# Nanobody changes at an EsaB/YukD interface

The target is an EsaB/YukD family protein from Oscillospiraceae.

Target sequence: MMMVELVVPALNQSYDFQLDETLTVGALLEEMVEMLCRKEKRQLPAQGETLCLGWIEGGVLLHPEAALRDYGIADGGRLILV

Starting nanobody, numbered sequentially like the target: QVQLQESGGGLVQAGGSLRLSCAASEHISSIYYMGWFRQAPGKEREFVAAIRWSDGSAYYADSVKGRFTISRDNAKRTQYLQMSSLKPEDTAVYYCAASERKALLVTGEEYDYWGQGTQVTVSS

Here is the predicted structure of the unmutated complex.
Amino acid sequence: MMMVELVVPALNQSYDFQLDETLTVGALLEEMVEMLCRKEKRQLPAQGETLCLGWIEGGVLLHPEAALRDYGIADGGRLILV
Amino acid sequence: QVQLQESGGGLVQAGGSLRLSCAASEHISSIYYMGWFRQAPGKEREFVAAIRWSDGSAYYADSVKGRFTISRDNAKRTQYLQMSSLKPEDTAVYYCAASERKALLVTGEEYDYWGQGTQVTVSS
């Protein structure tokens, strides 16, 4: 189990998540977006319906089909939703 | 009609130990995470520990690391919180929580299911 800080520029906020790092980036993205929409009681403002996860410390976008654990992100690492 | 039931709370001296249990009903068909939260009088509810159901992977709040151990019994759909080296500041109502979601906000307000709570009181 991994803890991350998710930076969400569209909402001008950051959120602390606990994640199953053995899942794919795409599956986790879907779960986090759904949780944020439930918490904020609104749709996320992204146009075109394609959101991506980035790894702030690593300076890269995360591939949706890769497992999150394969990136070597430290516990407490920062992700960004774009 | 709570579907999580805590037990094992009580009064204990500082330095002592307690074991909390929380059983989930069969109506919670697909538990992904279970966890414990606590709330002292006049304070906000705070995260204590969580466990991933599939493999027993655990995560702890800093205030309880090294003193508390979370575990689960898959066959009984029950999680446990073994509390050791208890301090007066551990005094609170402890809540069991469960979720079917694979990603959760740490705030705890978004867990799907909650128990009624069990009182733990640690005297000096």
């Amino acid at each position: 189990m991994m803890m991350v800080e998710l930076v969400v520029p569209a909402l001008n906020q950051s959120y602390d998540f606990q994640l199953d790092e053995t899942l794919t980036v795409g599956a986790l993205l879907e779960e986090m977006v759904e949780m944020l929409c439930r918490k904020e009681k609104r749709q996320l403002p992204a146009q075109g319906e394609t959101l991506c996860l980035g790894w702030i410390e690593g300076g890269v976008l995360l591939h949706p089909e890769a497992a999150l654990r394969d990136y070597g992100i430290a516990d407490g690492g920062r992700l960004i939703l774009v | 009609q709570v579907q999580l039931q805590e037990s094992g709370g009580g009064l204990v001296q500082a330095g002592g130990s307690l074991r909390l249990s929380c059983a989930a009903s069969e109506h919670i068909s697909s538990i992904y995470y279970m966890g414990w939260f606590r709330q002292a009088p006049g304070k906000e509810r705070e995260f204590v520990a969580a466990i991933r159901w599939s493999d027993g992977s655990a995560y702890y709040a800093d205030s309880v690391k090294g003193r508390f151990t979370i575990s689960r019994d898959n066959a009984k759909r029950t999680q446990y919180l073994q509390m050791s080296s208890l301090k007066p500041e551990d005094t609170a109502v402890y809540y069991c929580a469960a979720s079917e979601r694979k990603a959760l906000l740490v705030t705890g307000e978004e867990y799907d299911y909650w128990g009624q709570g069990t009182q733990v009181t640690v005297s000096s």

All structures and binding outcomes here come from computed predictions, not measurements.

## CDR3 between strand and helix

The first mutant, L105Y, greatly underperforms the starting design in silico. Leu105 in CDR3 rests against the target's strand residues Tyr15 and Phe17 and helix residues Met35 and Lys39. Tyrosine yields no reliable pose, perhaps because its ring fits this largely hydrophobic site poorly. The starting design remains the incumbent, the best so far.

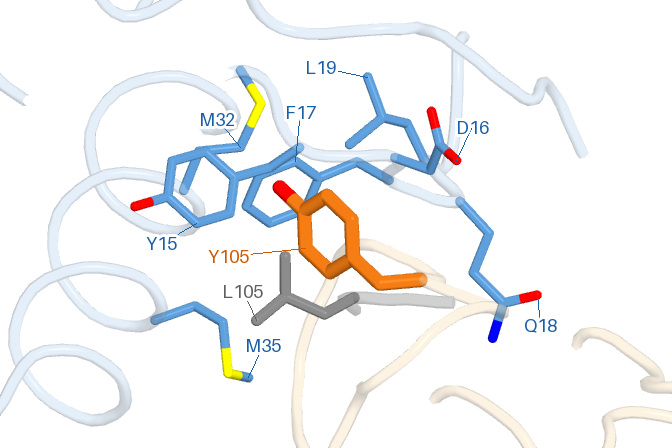
L105Y overlaid on the earlier pose near target Tyr15, Phe17 and Met35, with the old side chain gray, the new orange and target residues blue. Only one of the repeated predictions is pictured each time, with dashes for its possible hydrogen bonds; some don't hold up in repeat predictions, and the text doesn't count them.

L105R is predicted to be strongly deleterious. The model cannot place this mutant confidently, plausibly because arginine brings a positive charge among nonpolar groups and near the target's Lys39.

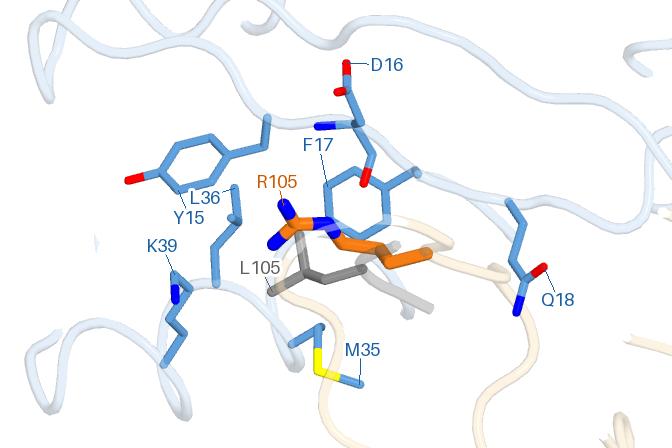
L105R overlaid on the earlier pose, near target Phe17, Met35 and Lys39.

With A103S, the modelled interface deteriorates sharply. Ala103 in CDR3 lies against the target's Glu31. Serine adds only a hydroxyl, yet the pose becomes uncertain, which the original contact does not explain.

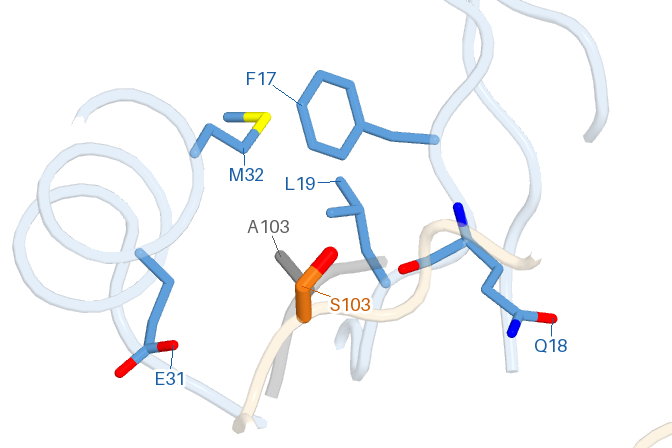
A103S overlaid on the earlier pose, near target Leu19, Glu31 and Met32.

## CDR1, CDR2 and CDR3 across the site

Y32N is heavily disfavored by the calculation. Tyr32 in CDR1 both leans on and hydrogen-bonds to Asp20 in a target loop. No dependable pose emerges with asparagine, which can form hydrogen bonds but probably lacks the necessary reach and surface.

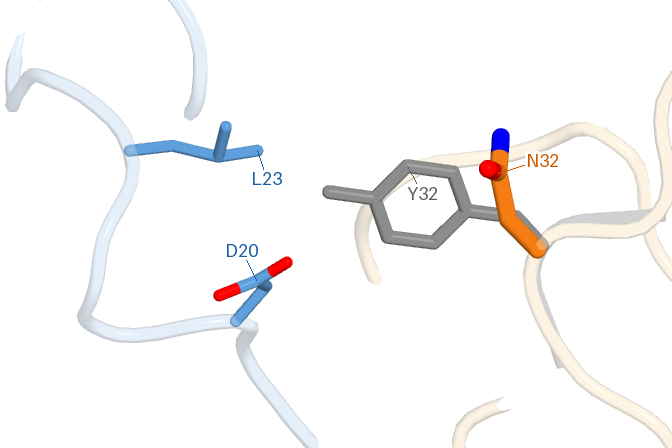
Y32N beside target Asp20 and Leu23.

The double mutant Y33F/V106T underperforms the incumbent in silico. In CDR1, Phe33 still touches the target's Met1 and also meets Leu19 and Asp20, but loses Tyr33's hydrogen bond to the Asp20 backbone. In CDR3, Thr106 keeps valine's contacts with target Met3, Asp16 and Phe17, including the backbone hydrogen bond to Asp16. Either the missing bond or threonine's added polarity could be responsible.

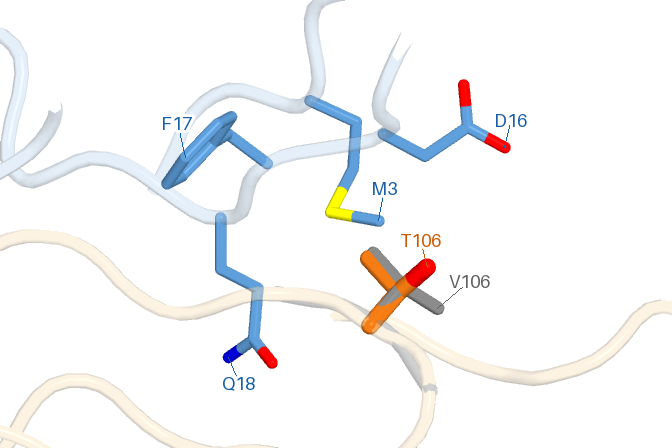
V106T beside target Met3, Asp16, Phe17 and Gln18.

R52Y/Y111L is less likely to bind, by the model. Arg52 in CDR2 touches the target's Met1 and Asp20 and forms salt bridges with Asp20 and Glu21, whereas Tyr52 keeps only Met1. Leu111 in CDR3 cannot reproduce Tyr111's hydrogen bond to target Gln18. The binder's Tyr33 and Ser57 also lose hydrogen bonds and Leu104 loses its packing, although Glu110 gains contact with target Lys39. Neither change can be blamed alone.

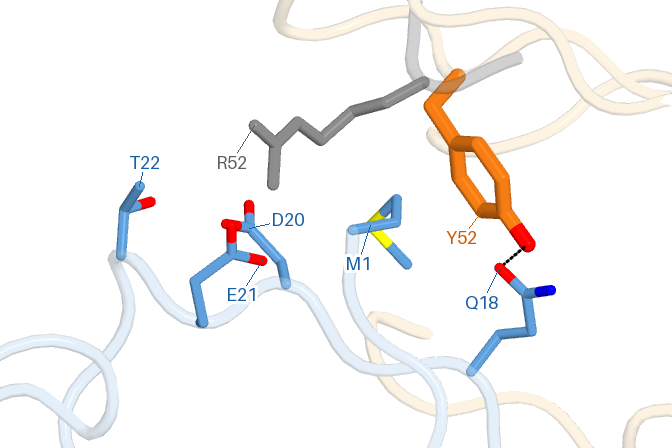
R52Y beside target Met1, Asp20 and Glu21.

For A103G/L105F, the predicted effect is severely deleterious, with no trustworthy pose. Glycine removes the methyl group that meets target Glu31 and may loosen CDR3. Phenylalanine keeps position 105 hydrophobic but, like tyrosine, may be the wrong shape. Their effects cannot be separated.

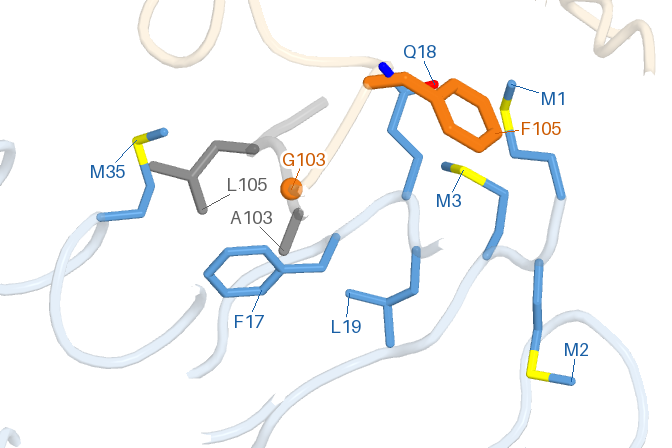
A103G/L105F overlaid on the earlier pose, near target Phe17, Leu19 and Met35.

The modelled interface for Y59W/K102H deteriorates, and its pose is uncertain. Tyr59 in CDR2 contacts the target's Met3, while Lys102 in CDR3 lies along Leu23 and Glu31. Tryptophan may be too bulky, or histidine, shorter and mostly uncharged, may suit the acidic Glu31 less well.

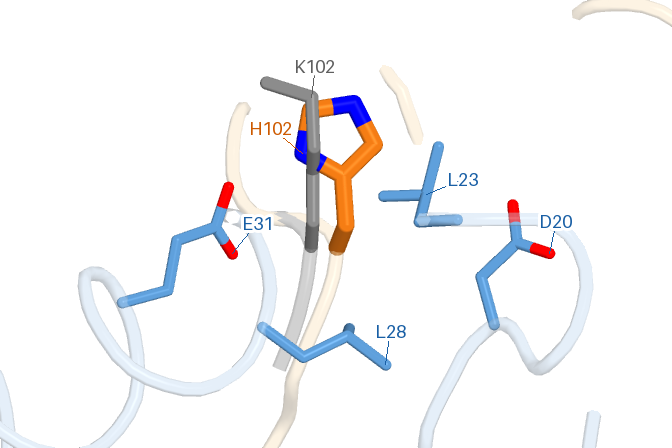
K102H beside target Asp20, Leu23 and Glu31.

## CDR3 at the charged helix

R101D is far less likely to bind, by the model, and has no convincing pose. Arg101 forms a salt bridge with the target's Glu34 and touches Met35, despite the like charge of nearby Arg38. Aspartate might complement Arg38, but it is short and would probably be repelled by target Glu31 and Glu34.

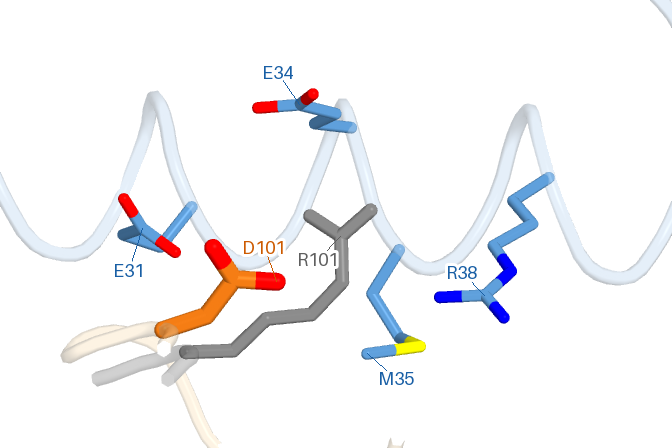
R101D overlaid on the earlier pose, near target Glu31, Glu34, Met35 and Arg38.

R101S/Y111F also underperforms by a wide margin in silico, leaving the pose unresolved. Serine gives up arginine's charge and length, and phenylalanine lacks the hydroxyl for bonding to target Gln18. The result fits a need for arginine at 101 without isolating it.

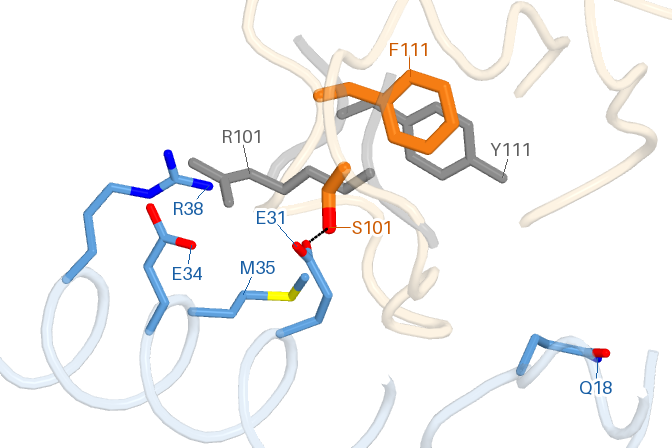
R101S/Y111F with target Gln18, Glu31, Glu34 and Arg38.

## CDR2 and CDR3 along the target's strands

A50E is disfavored by the calculation. Ala50 in CDR2 sits against the target's Met1, and glutamate gives no reliable pose. A longer, charged side chain may be hard to accommodate there.

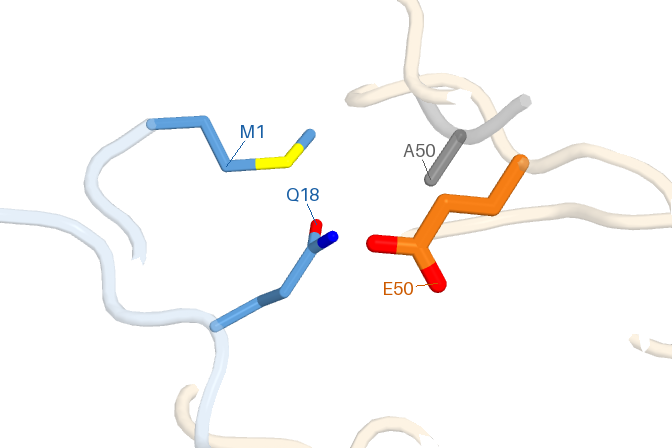
A50E beside target Met1 and Gln18.

R52L outperforms the incumbent in silico and replaces it. Leucine gives up the salt bridges to the target's Asp20 and Glu21 while staying against Met1 and Asp20. This suggests that nonpolar packing matters more here than charge pairing, perhaps because stripping water from charged groups offsets their attraction.

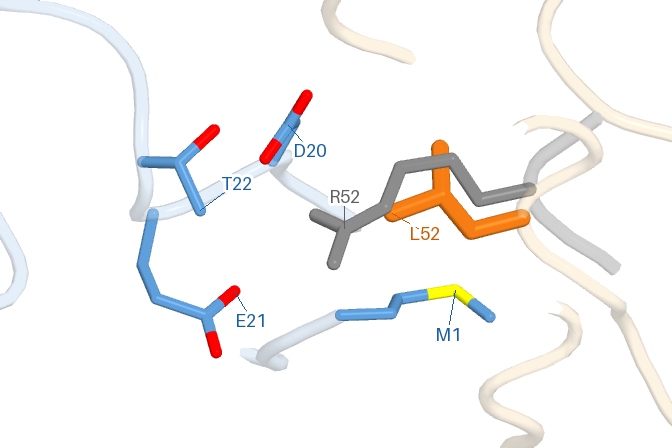
R52L beside target Met1, Asp20 and Glu21.

Made on this new incumbent, L104D is predicted to be strongly deleterious. Leu104 in CDR3 lies against the target's Gln18, and their backbones share a hydrogen bond. Aspartate could in principle keep that bond, yet no secure pose appears, so a hydrophobic side chain probably matters too.

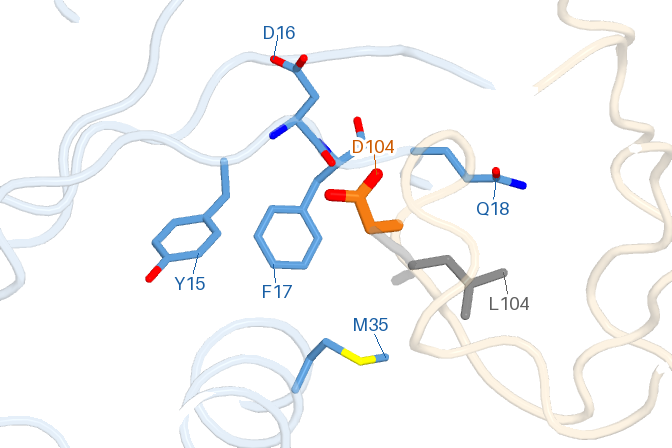
L104D overlaid on the earlier pose, near target Asp16, Phe17, Gln18 and Met35.

Under Y111R, the modelled interface deteriorates badly. Arginine can donate hydrogen bonds, as Tyr111 does to target Gln18, but the model cannot settle on a pose. The added charge or the loss of a ring that supports CDR3 may be the cause.

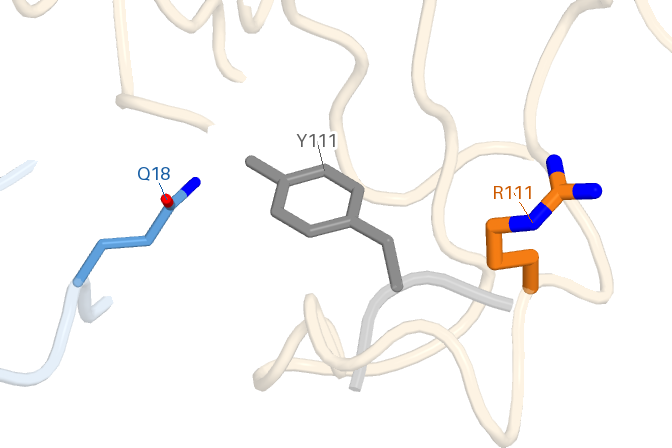
Y111R overlaid on the earlier pose, near target Gln18.

A50S/Y59Q is predicted to be beneficial, and both changes join R52L in the incumbent. Ser50 trades alanine's contact with the target's Met1 for a hydrogen bond to Gln18, while Gln59 touches Met1 as well as Met3. A small, uncharged hydroxyl apparently fits where glutamate does not, though neither change is tested alone.

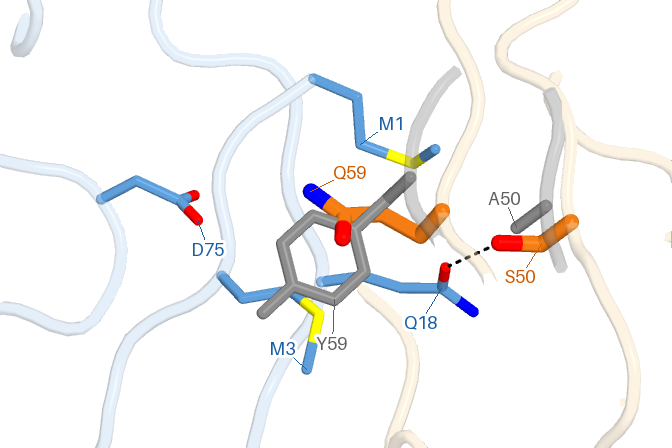
A50S/Y59Q beside target Met1, Met3 and Gln18.

L104I is favored by the calculation and carried forward. Isoleucine keeps both the packing and the backbone hydrogen bond with target Gln18. Around it, the binder's Gln59 and Val106 gain contact with Gln18 and Ala103 with Phe17, while Val106 leaves Phe17 and Tyr111 loses its bond to Gln18. Beta-branched residues suit extended backbones, which may help CDR3 pair with the target's strand.

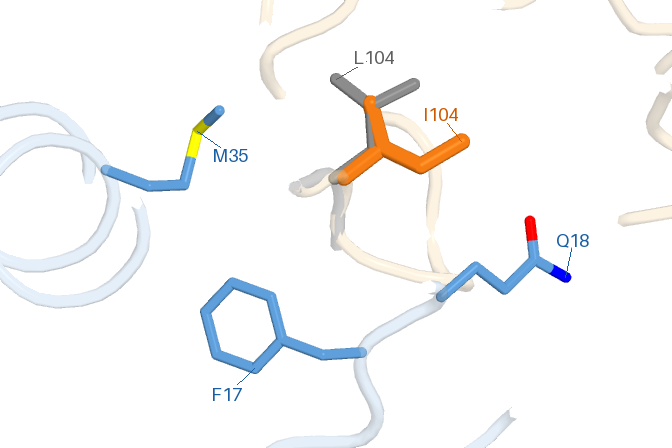
L104I beside target Phe17, Gln18 and Met35.

With L52F, the modelled interface improves, giving a new incumbent. Phenylalanine meets the same target residues as leucine, Met1 and Asp20, possibly with a broader surface. The binder's Tyr33 shifts from Met1 and the Asp20 backbone to Gln18, packing against it and bonding to its backbone. Ser57 exchanges its hydrogen bond to Met1 for packing. The earlier Tyr52 came with Y111L, so that result does not rule out a ring here.

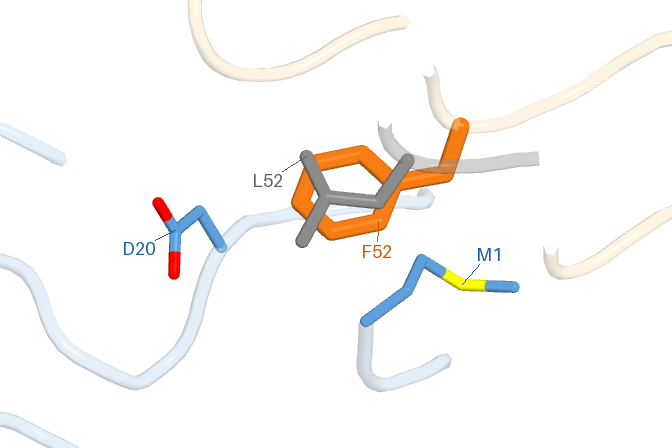
L52F beside target Met1 and Asp20.

## What the target wants

The best design overall carries A50S/R52F/Y59Q/L104I. It far outperforms the start in silico, and its interface is confidently modelled.

Final sequence: QVQLQESGGGLVQAGGSLRLSCAASEHISSIYYMGWFRQAPGKEREFVASIFWSDGSAQYADSVKGRFTISRDNAKRTQYLQMSSLKPEDTAVYYCAASERKAILVTGEEYDYWGQGTQVTVSS

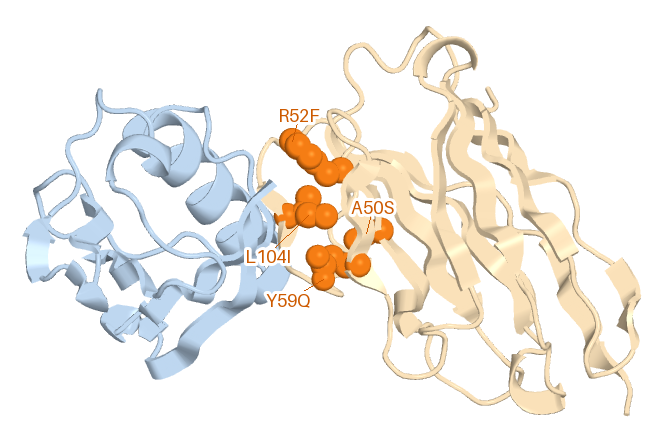
The final complex, with the target pale blue, the binder pale orange and side chains that differ from the start as orange spheres.

The predictions favor a CDR3 that pairs with the target's strand, through backbone hydrogen bonds from Ile104 to Gln18 and Val106 to Asp16. Position 104 prefers a branched hydrophobic residue, and 105 does best with leucine against target Tyr15, Phe17, Met35 and Lys39. Alanine remains preferred at 103.

At the target's helix, the model favors keeping Arg101, which now forms a salt bridge with Glu31, and Lys102 along Leu23 and Glu31. The binder's Glu110 and Asp112 engage target Arg38.

Around the target's Met1, Met3, Gln18 and Asp20, the calculation favors a nonpolar residue at 52, ideally phenylalanine, with small, polar Ser50 and flexible Gln59 as a pair. Tyr32 and Tyr33 supply packing and hydrogen bonds. Tyr111 is also worth keeping, as every mutant replacing it underperforms in silico, although it ends without a steady target contact.

The predictions argue against acidic residues at 50, 101 and 104, rings or arginine at 105, serine at 103, asparagine at 32 and arginine at 111.